How does a small protein hold on to a surface that offers greasy side chains and charged ones almost side by side? Greasy groups want to be buried against other greasy groups, while charges want water or an opposite charge. A binder has to satisfy both at once, and every side chain it presents is a bet on which kind of neighbor it will meet.

The surface here belongs to an autorepressor of the SdpR family, a transcription factor from Allobaculum; the sequence shown may be only one domain of it. The binder is a minibinder of 71 residues. Nobody has measured any of this binding: the structures and the verdicts on affinity below are all computed.

The target reads: MALQNVLKTCSDPINRQILDLLREQSMNAGEIARHFSISAAAVSQHLSALKTAGLVRCERSGKFLVYELNASVLEEAAIWIQSLLNTAPAEQMDSNSVPSESSAAKI

The binder starts as: NSLSERAARRLRERLDDEEFERLAEVPDWYAEFFERLRERVGGGDPRKRRRYRAIIRLFRRIRRIFEALNQ

Predicted structure:
Amino acid sequence: MALQNVLKTCSDPINRQILDLLREQSMNAGEIARHFSISAAAVSQHLSALKTAGLVRCERSGKFLVYELNASVLEEAAIWIQSLLNTAPAEQMDSNSVPSESSAAKI
Amino acid sequence: NSLSERAARRLRERLDDEEFERLAEVPDWYAEFFERLRERVGGGDPRKRRRYRAIIRLFRRIRRIFEALNQ
């Protein structure tokens, strides 16, 4: 999984607004598009990018494709970023983010 | 320096100012996103609440790094 792509995808404000909507409830593409002034085709392109990044999933429910937030991908991306912050190249691996470890971690 | 500061610096070098400023908006959004999720968890899952709090704190720290780099 390209977790770096998660952050790039979230840098688009339309993508963030779609994720905010789906945090509240699942929606089909038409319901999502009503919240925006851009075309339904443009919203569909944003949904495709979000799906490719793993941030949403869709399932058929009758005649509609219903989009759902995949919050676990945002959690996984946060864990990956935290591990990058904790991996100091020249220090002993300071895997605890808890400040009880040696002061050398404050470089 | 931490790896996050090095990564942020390299991204700034590869992005124009407008693109960098858009990426710099992500930490605040991420923290707020998980603040809203955490509110929905309530008191019934304290482990999940703590995990979300840690994510919120992480992205508020990242925001401060981006602010320092933007100066």

In the starting model, helices 2 and 3 of the binder make the listed contacts. On helix 2, Trp29, Tyr30, Phe33 and Phe34 all rest on the target's Leu74, while Glu25 pairs with the target's Arg16 and Arg40 with its Glu24. On helix 3, Arg51 and Tyr52 meet the target's Glu75, and Ile55, Leu58 and Phe59 lie along its Ala78. Each design below makes one swap in the parent sequence, the best version so far.

What happens if Leu23, on helix 2, becomes a polar, uncharged residue through the swap L23Q?

Result: predicted affinity stays about where it was, so the parent sequence is kept. Leu23 only grazes the target's Leu7 and Ser11, and Gln23 still grazes Leu7. With so little contact to begin with, there is probably little to lose.

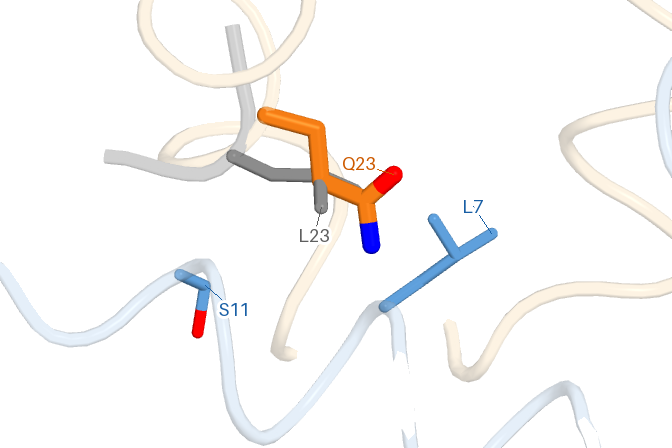
L23Q, with the old side chain in gray, the new one in orange and the target's Leu7 and Ser11 in blue. Throughout, dashed lines are the polar contacts of just the one model drawn; only those that persist from model to model count as bonds in the text.

Can helix 1 contribute if Ser4 is made greasy, by S4I?

Result: computed binding is essentially unchanged, and the parent sequence stands. Ser4 has no lasting contact with the target. Ile4 does find one, against Leu85, and the binder's Leu58 also reaches the target's Ile81. These added contacts do not show up as a gain, and the model does not say why.

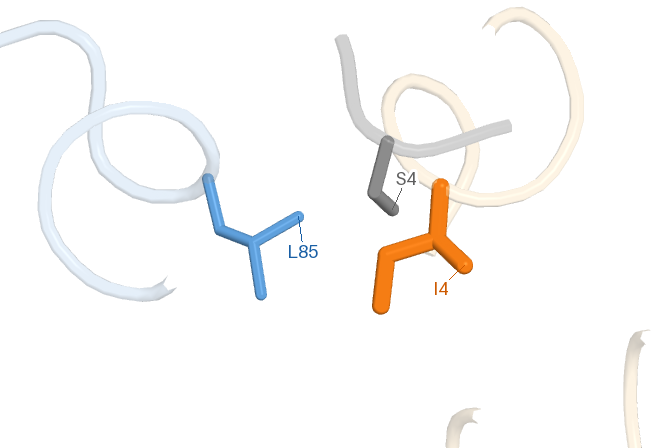
S4I, drawn with the target's Leu85.

Trp29 is a large aromatic residue on helix 2. What if it becomes a small acid, W29E?

Result: this is a far weaker predicted binder, and the parent sequence remains. Trp29 packs against Cys10, Arg16, Leu19 and Leu74 of the target and hydrogen-bonds to its Asp20. Glu29 keeps only Arg16, now through a salt bridge. The pose shifts, and the binder's Tyr30 loses its hold on Leu74. One new charge pair probably cannot repay the loss of so much greasy surface.

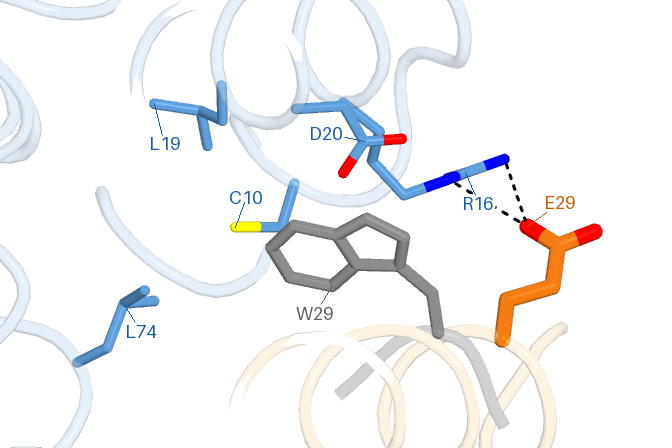
W29E, drawn with the target's Cys10, Arg16, Leu19, Asp20 and Leu74.

Arg36 sits further along helix 2. Does it matter if its charge gives way to an aromatic ring, R36Y?

Result: predicted affinity hardly moves, and the swap is not carried forward. Arg36 lies against the target's Arg23, a neighbor of the same charge, and Tyr36 lies there too. The pose shifts, however, and the binder's Arg40 loses its contacts with Arg23's backbone and with Glu24. Removing the like charge may offset that loss, though the contacts cannot prove it.

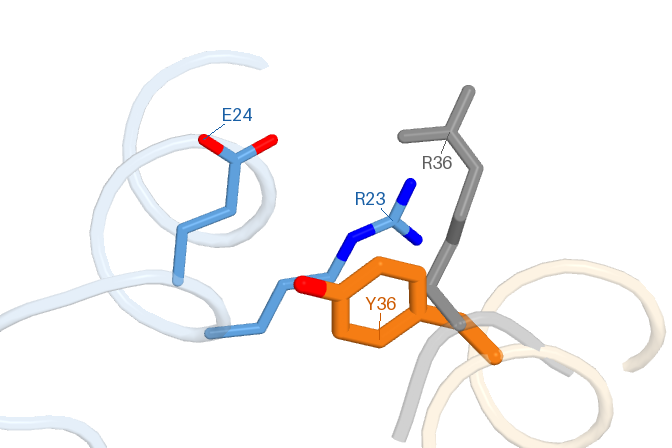
R36Y, drawn with the target's Arg23 and Glu24.

And if the charge at this position is kept but the side chain is changed, as in R36K?

Result: the design is expected to bind about as well as the parent sequence, which stays in place. Lys36 rests on the target's Arg23 just as Arg36 does, with two positive charges still close together. Same charge, same neighbor, same prediction.

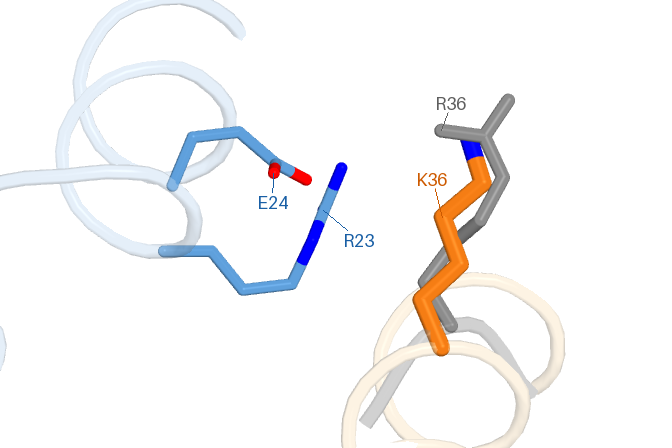
R36K, drawn with the target's Arg23 and Glu24.

Back to position 23, where a neutral polar residue has already been tried. What does a positive charge do there, in L23R?

Result: it makes a poorer predicted binder, and Leu23 is retained. Arg23 of the binder merely grazes the target's Ser11, no richer a contact than before. The pose shifts, bringing the binder's Tyr30 onto the target's Leu7 and its Arg40 close to the target's like-charged Arg23. Since neutral Gln was tolerated here, the added positive charge is the likelier problem.

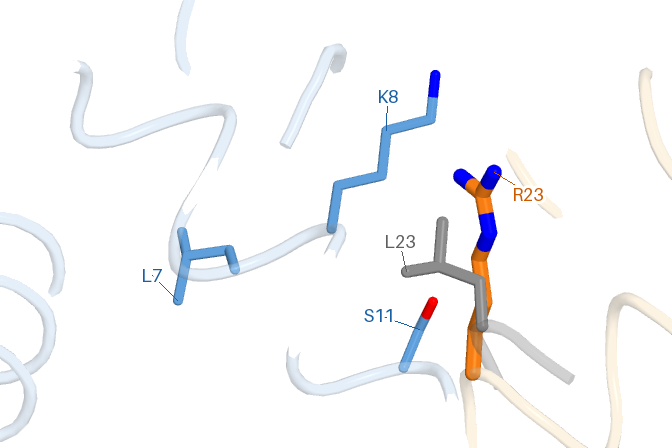
L23R, drawn with the target's Leu7, Lys8 and Ser11.

On helix 3, Phe59 is aromatic. What if it becomes flexible and unbranched, but still greasy, through F59M?

Result: predicted affinity rises, and F59M joins the parent sequence. The local contacts alone would not suggest it: Phe59 touches the target's Ala78 and Ile81, whereas Met59 touches only Ala78, and the binder's Trp29 lets go of Leu74. But the pose shifts, and helix 1 comes into play. The binder's Arg10 hydrogen-bonds to the backbone of Leu85, Leu11 packs on Leu85, and Leu15 packs on Trp80. Those new contacts are a plausible source of the gain.

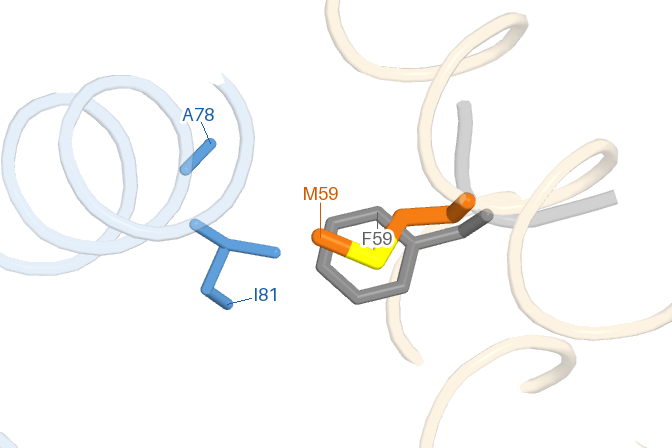
F59M, drawn with the target's Ala78 and Ile81.

In this new parent sequence, what follows if the acid at position 25 of helix 2 becomes greasy, E25I?

Result: computed binding goes up again, and the parent sequence now carries both F59M and E25I. After the earlier shift in pose, Glu25 is no longer paired with the target's Arg16 and only grazes Ser11. Ile25 packs on Ser11, while the binder's Trp29 regains Leu74 and its Val26 gives up Ser11. A charge without a partner is probably worth less here than a greasy side chain that makes contact.

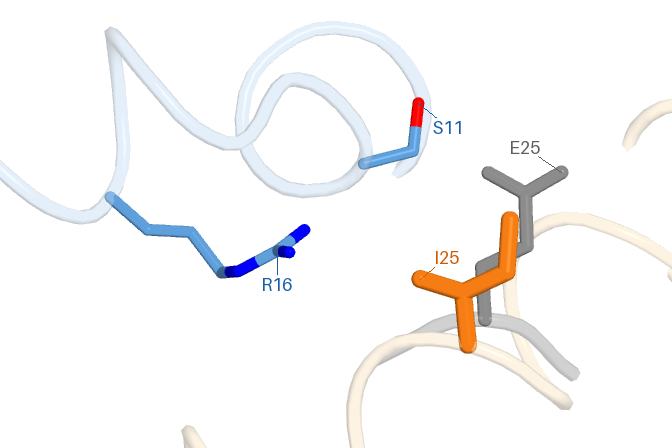
E25I, drawn with the target's Ser11 and Arg16.

Glu19 stands near the start of helix 2. Can its side chain be shortened while its charge is kept, as in E19D?

Result: no real change is predicted, so Glu19 stays. Glu19 packs on the target's Gln4 and hydrogen-bonds to it. The shorter Asp19 gives that up and rests on Leu7 instead, while the binder's Leu23 loses its own contact with Leu7. One modest contact seems to have been traded for another.

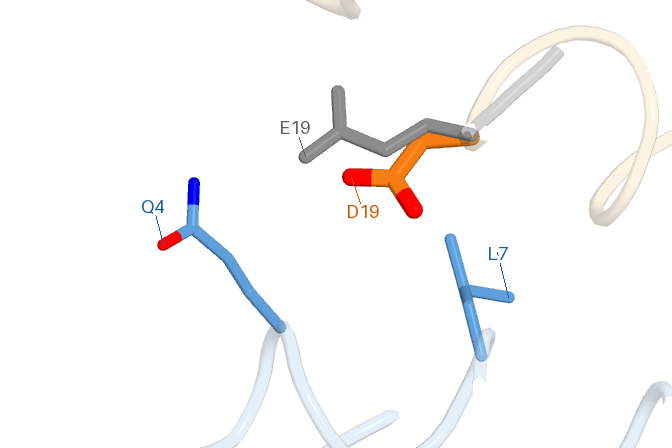
E19D, drawn with the target's Gln4 and Leu7.

Tyr30, on helix 2, is both aromatic and polar. What if it keeps its greasy character but loses its hydroxyl, in Y30M?

Result: the design is expected to be a far weaker binder, and Tyr30 is kept. Tyr30 packs on the target's Leu74 and hydrogen-bonds to the backbone of Leu74 and Ala78. Met30 still packs on both residues, but it cannot make those hydrogen bonds. Greasy contact alone, it seems, is not enough at this position.

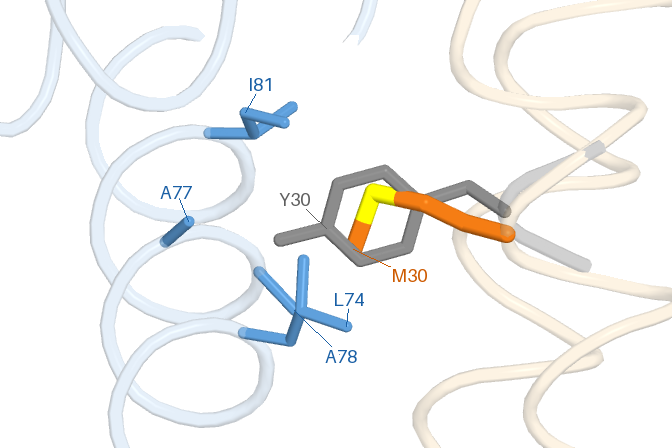
Y30M, drawn with the target's Leu74, Ala77, Ala78 and Ile81.

What about a charge one turn along the helix from Trp29, with F33R?

Result: computed binding drops sharply, and Phe33 remains. In the parent sequence it packs on the target's Leu19, Arg23, Leu69 and Leu74. With Arg33 the model settles on no trustworthy pose, so there are no new contacts to read. A positive charge is probably a bad fit among three leucines and another arginine.

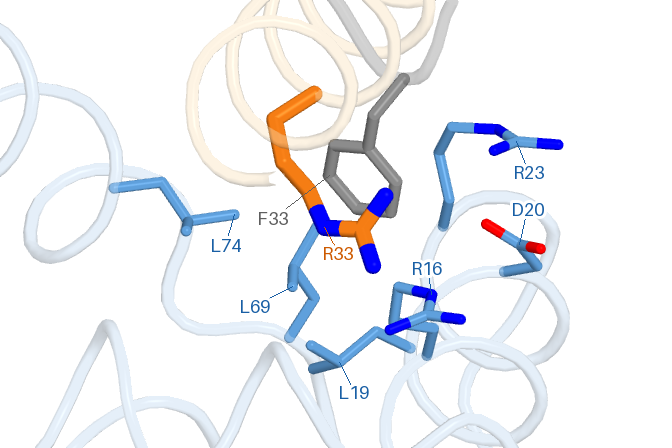
F33R, laid onto the earlier design's pose, with the target's Arg16, Leu19, Asp20, Arg23, Leu69 and Leu74.

Leu15 lies in the loop after helix 1. Would a larger aromatic residue serve there, L15Y?

Result: predicted affinity falls a long way, and the parent sequence keeps Leu15. Leu15 packs on the target's Trp80 and Leu84. Tyr15 turns up against Gln4 and Leu7 instead, with a hydrogen bond to the backbone of Gln4. Glu19 of the binder gains a salt bridge with the target's Lys8, but Arg10 loses its grip on Leu85 and Thr87, and Leu11 its contact with Leu84. The larger, more polar ring probably does not fit where leucine did.

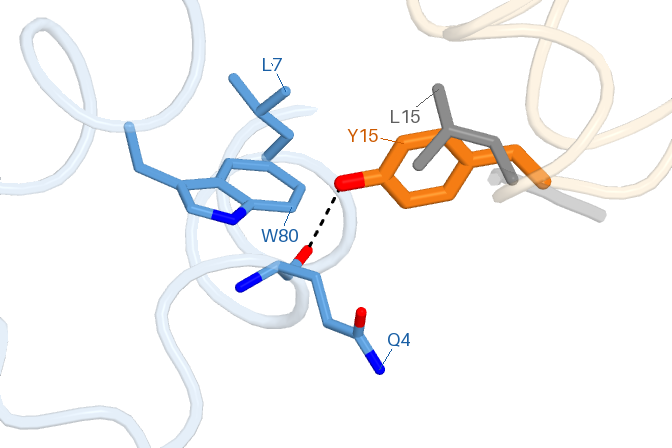
L15Y, with the old binder laid onto the new pose and the target's Gln4, Leu7 and Trp80.

If Met falls short at position 30, what about a small polar residue, Y30N?

Result: this too is a much poorer predicted binder, and Tyr30 stays. No dependable pose emerges, so the contacts of Asn30 cannot be described. Asn can form hydrogen bonds but lacks the broad ring that packs on the target's Leu74. Taken with Y30M, this suggests that the position needs both halves of tyrosine's chemistry.

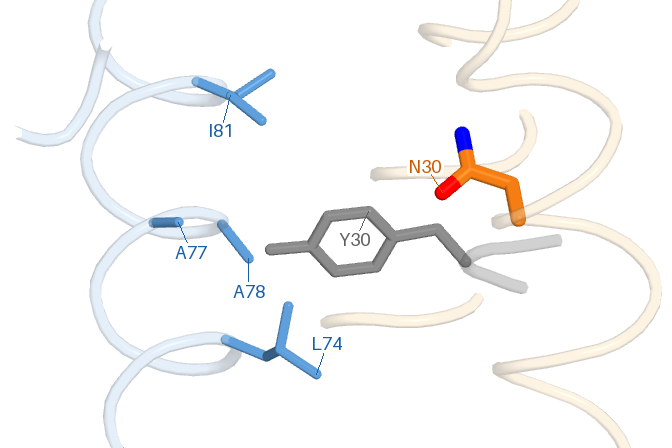
Y30N, laid onto the earlier design's pose, with the target's Leu74, Ala77, Ala78 and Ile81.

Would a smaller polar ring do better in the loop, L15H?

Result: it is expected to bind far more weakly, and Leu15 is retained. His15 just brushes the target's Gln4, and the packing on Trp80 and Leu84 is gone. Arg10, Leu11 and Arg14 of the binder also lose contacts at the end of the target's helix and the loop beyond. A polar ring is probably a poor substitute for a greasy chain here.

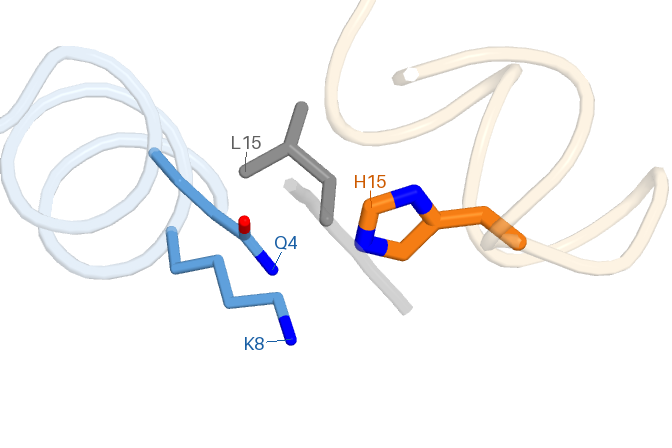
L15H, with the old binder laid onto the new pose and the target's Gln4 and Lys8.

Position 36 has already hosted Tyr and Lys. What does R36H do?

Result: predicted affinity is level with the parent sequence, which is left alone. His36 still packs on the target's Arg23, as Arg36 does. Arg, Tyr, Lys and His all score alike here, so neither charge nor ring appears decisive.

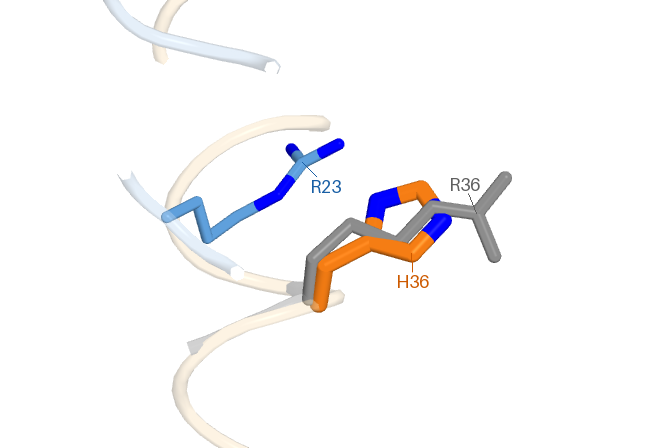
R36H, drawn with the target's Arg23.

On helix 1, Leu11 is greasy. Can it lose a single carbon and stay greasy, as in L11V?

Result: computed binding goes down steeply, and Leu11 is kept. Leu11 packs on the target's Leu84 and Leu85, whereas Val11 holds no lasting contact. The pose shifts, and the binder's Arg10 and Arg14 lose contacts as well. Because valine is also greasy, its smaller size and different shape are the likelier cause.

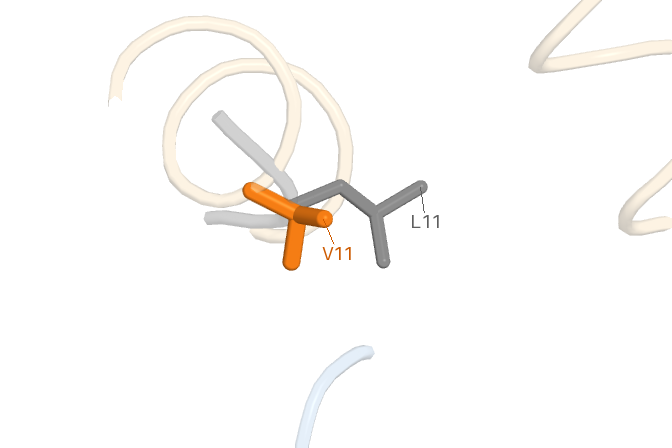
L11V, with the old binder laid onto the new pose and no target residue drawn.

On helix 3, can Leu58 become polar at a similar size, L58Q?

Result: the swap gives a weaker predicted binder, though not a collapse, and Leu58 stays. It packs on the target's Ala78, Ile81 and Gln82; Gln58 keeps only Gln82. The binder's Ile62 picks up Leu85, while its Leu23 loses Leu7. A polar side chain probably suits Ala78 and Ile81 less well.

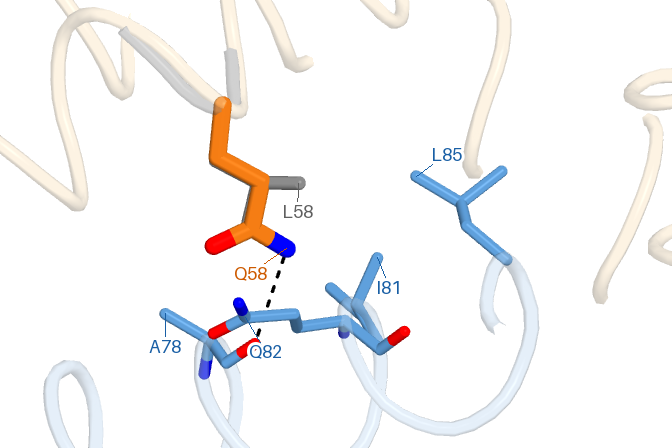
L58Q, drawn with the target's Ala78, Ile81, Gln82 and Leu85.

Once more to the loop: what if Leu15 becomes small and polar, L15N?

Result: predicted affinity falls heavily, and the parent sequence is unchanged. Asn15 keeps no steady contact with the target, the pose shifts, and Arg10 and Leu11 again lose partners on the target. Tyr, His and Asn all fail to replace leucine, and all three are more polar than it is.

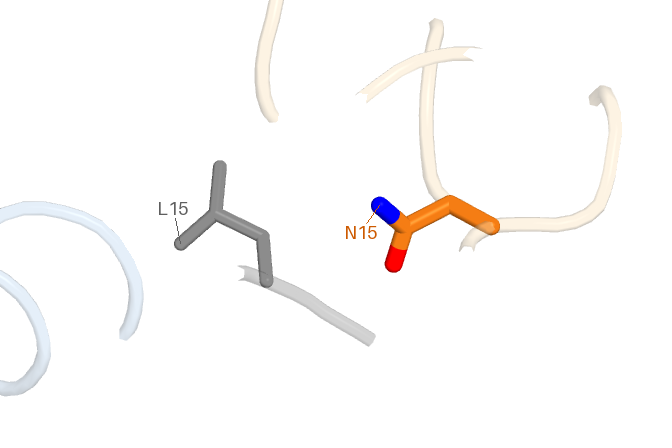
L15N, with the old binder laid onto the new pose and no target residue drawn.

Finally, Phe34 on helix 2 has an acid, the target's Glu75, within reach. Does a positive charge help, F34K?

Result: it does not; this is a far poorer predicted binder, and Phe34 remains. Phe34 packs on the target's Leu74 and Glu75. Lys34 yields no reliable pose, so no salt bridge can be claimed. The chance of an opposite charge probably does not make up for the lost aromatic packing.

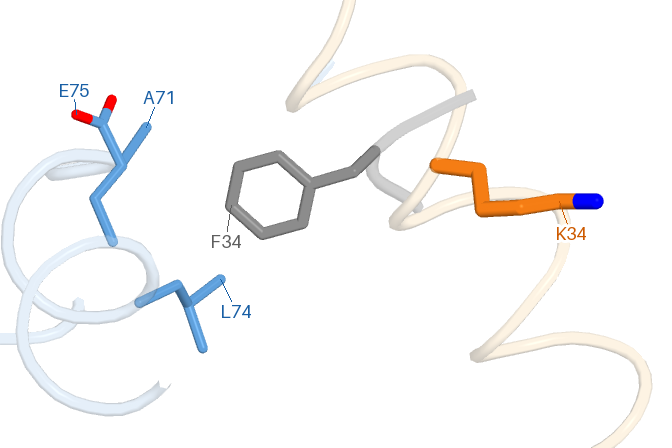
F34K, laid onto the earlier design's pose, with the target's Ala71, Leu74 and Glu75.

The best design is therefore the starting sequence with F59M and E25I, and it is expected to be a far stronger binder than the start. It reads: NSLSERAARRLRERLDDEEFERLAIVPDWYAEFFERLRERVGGGDPRKRRRYRAIIRLMRRIRRIFEALNQ

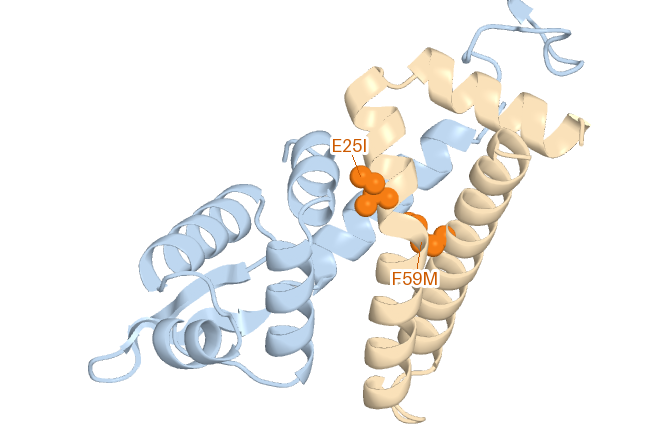
The whole final complex, with the target in pale blue, the binder in pale orange and the changed side chains, F59M and E25I, as orange spheres.

So what does this target want from a binder? The predictions favor a greasy, largely aromatic face on helix 2, set against the target's Leu74 and its neighbors. Trp29, Phe33 and Phe34 each lose badly to the one charged residue tried in their place. Tyr30 needs its ring and its hydrogen bonding together, since neither Met nor Asn replaces it.

They also favor anchoring the far end of the target's last helix, around Trp80, Leu84 and Leu85, with leucines at positions 11 and 15. Valine is too little at 11, and nothing polar works at 15. On helix 3, position 58 prefers a greasy side chain and position 59 prefers Met to Phe, perhaps because of the pose that comes with it. At position 25, Ile is favored over Glu, although that was tested only after F59M was in place.

Other positions are forgiving. Position 36 accepts Arg, Lys, His or Tyr, position 19 takes either acid, and position 4 takes Ser or Ile. Position 23 tolerates neutral Gln but not Arg. What the predictions warn against most clearly is placing a charge or a small polar group where a greasy side chain is already buried, even when an opposite charge lies nearby.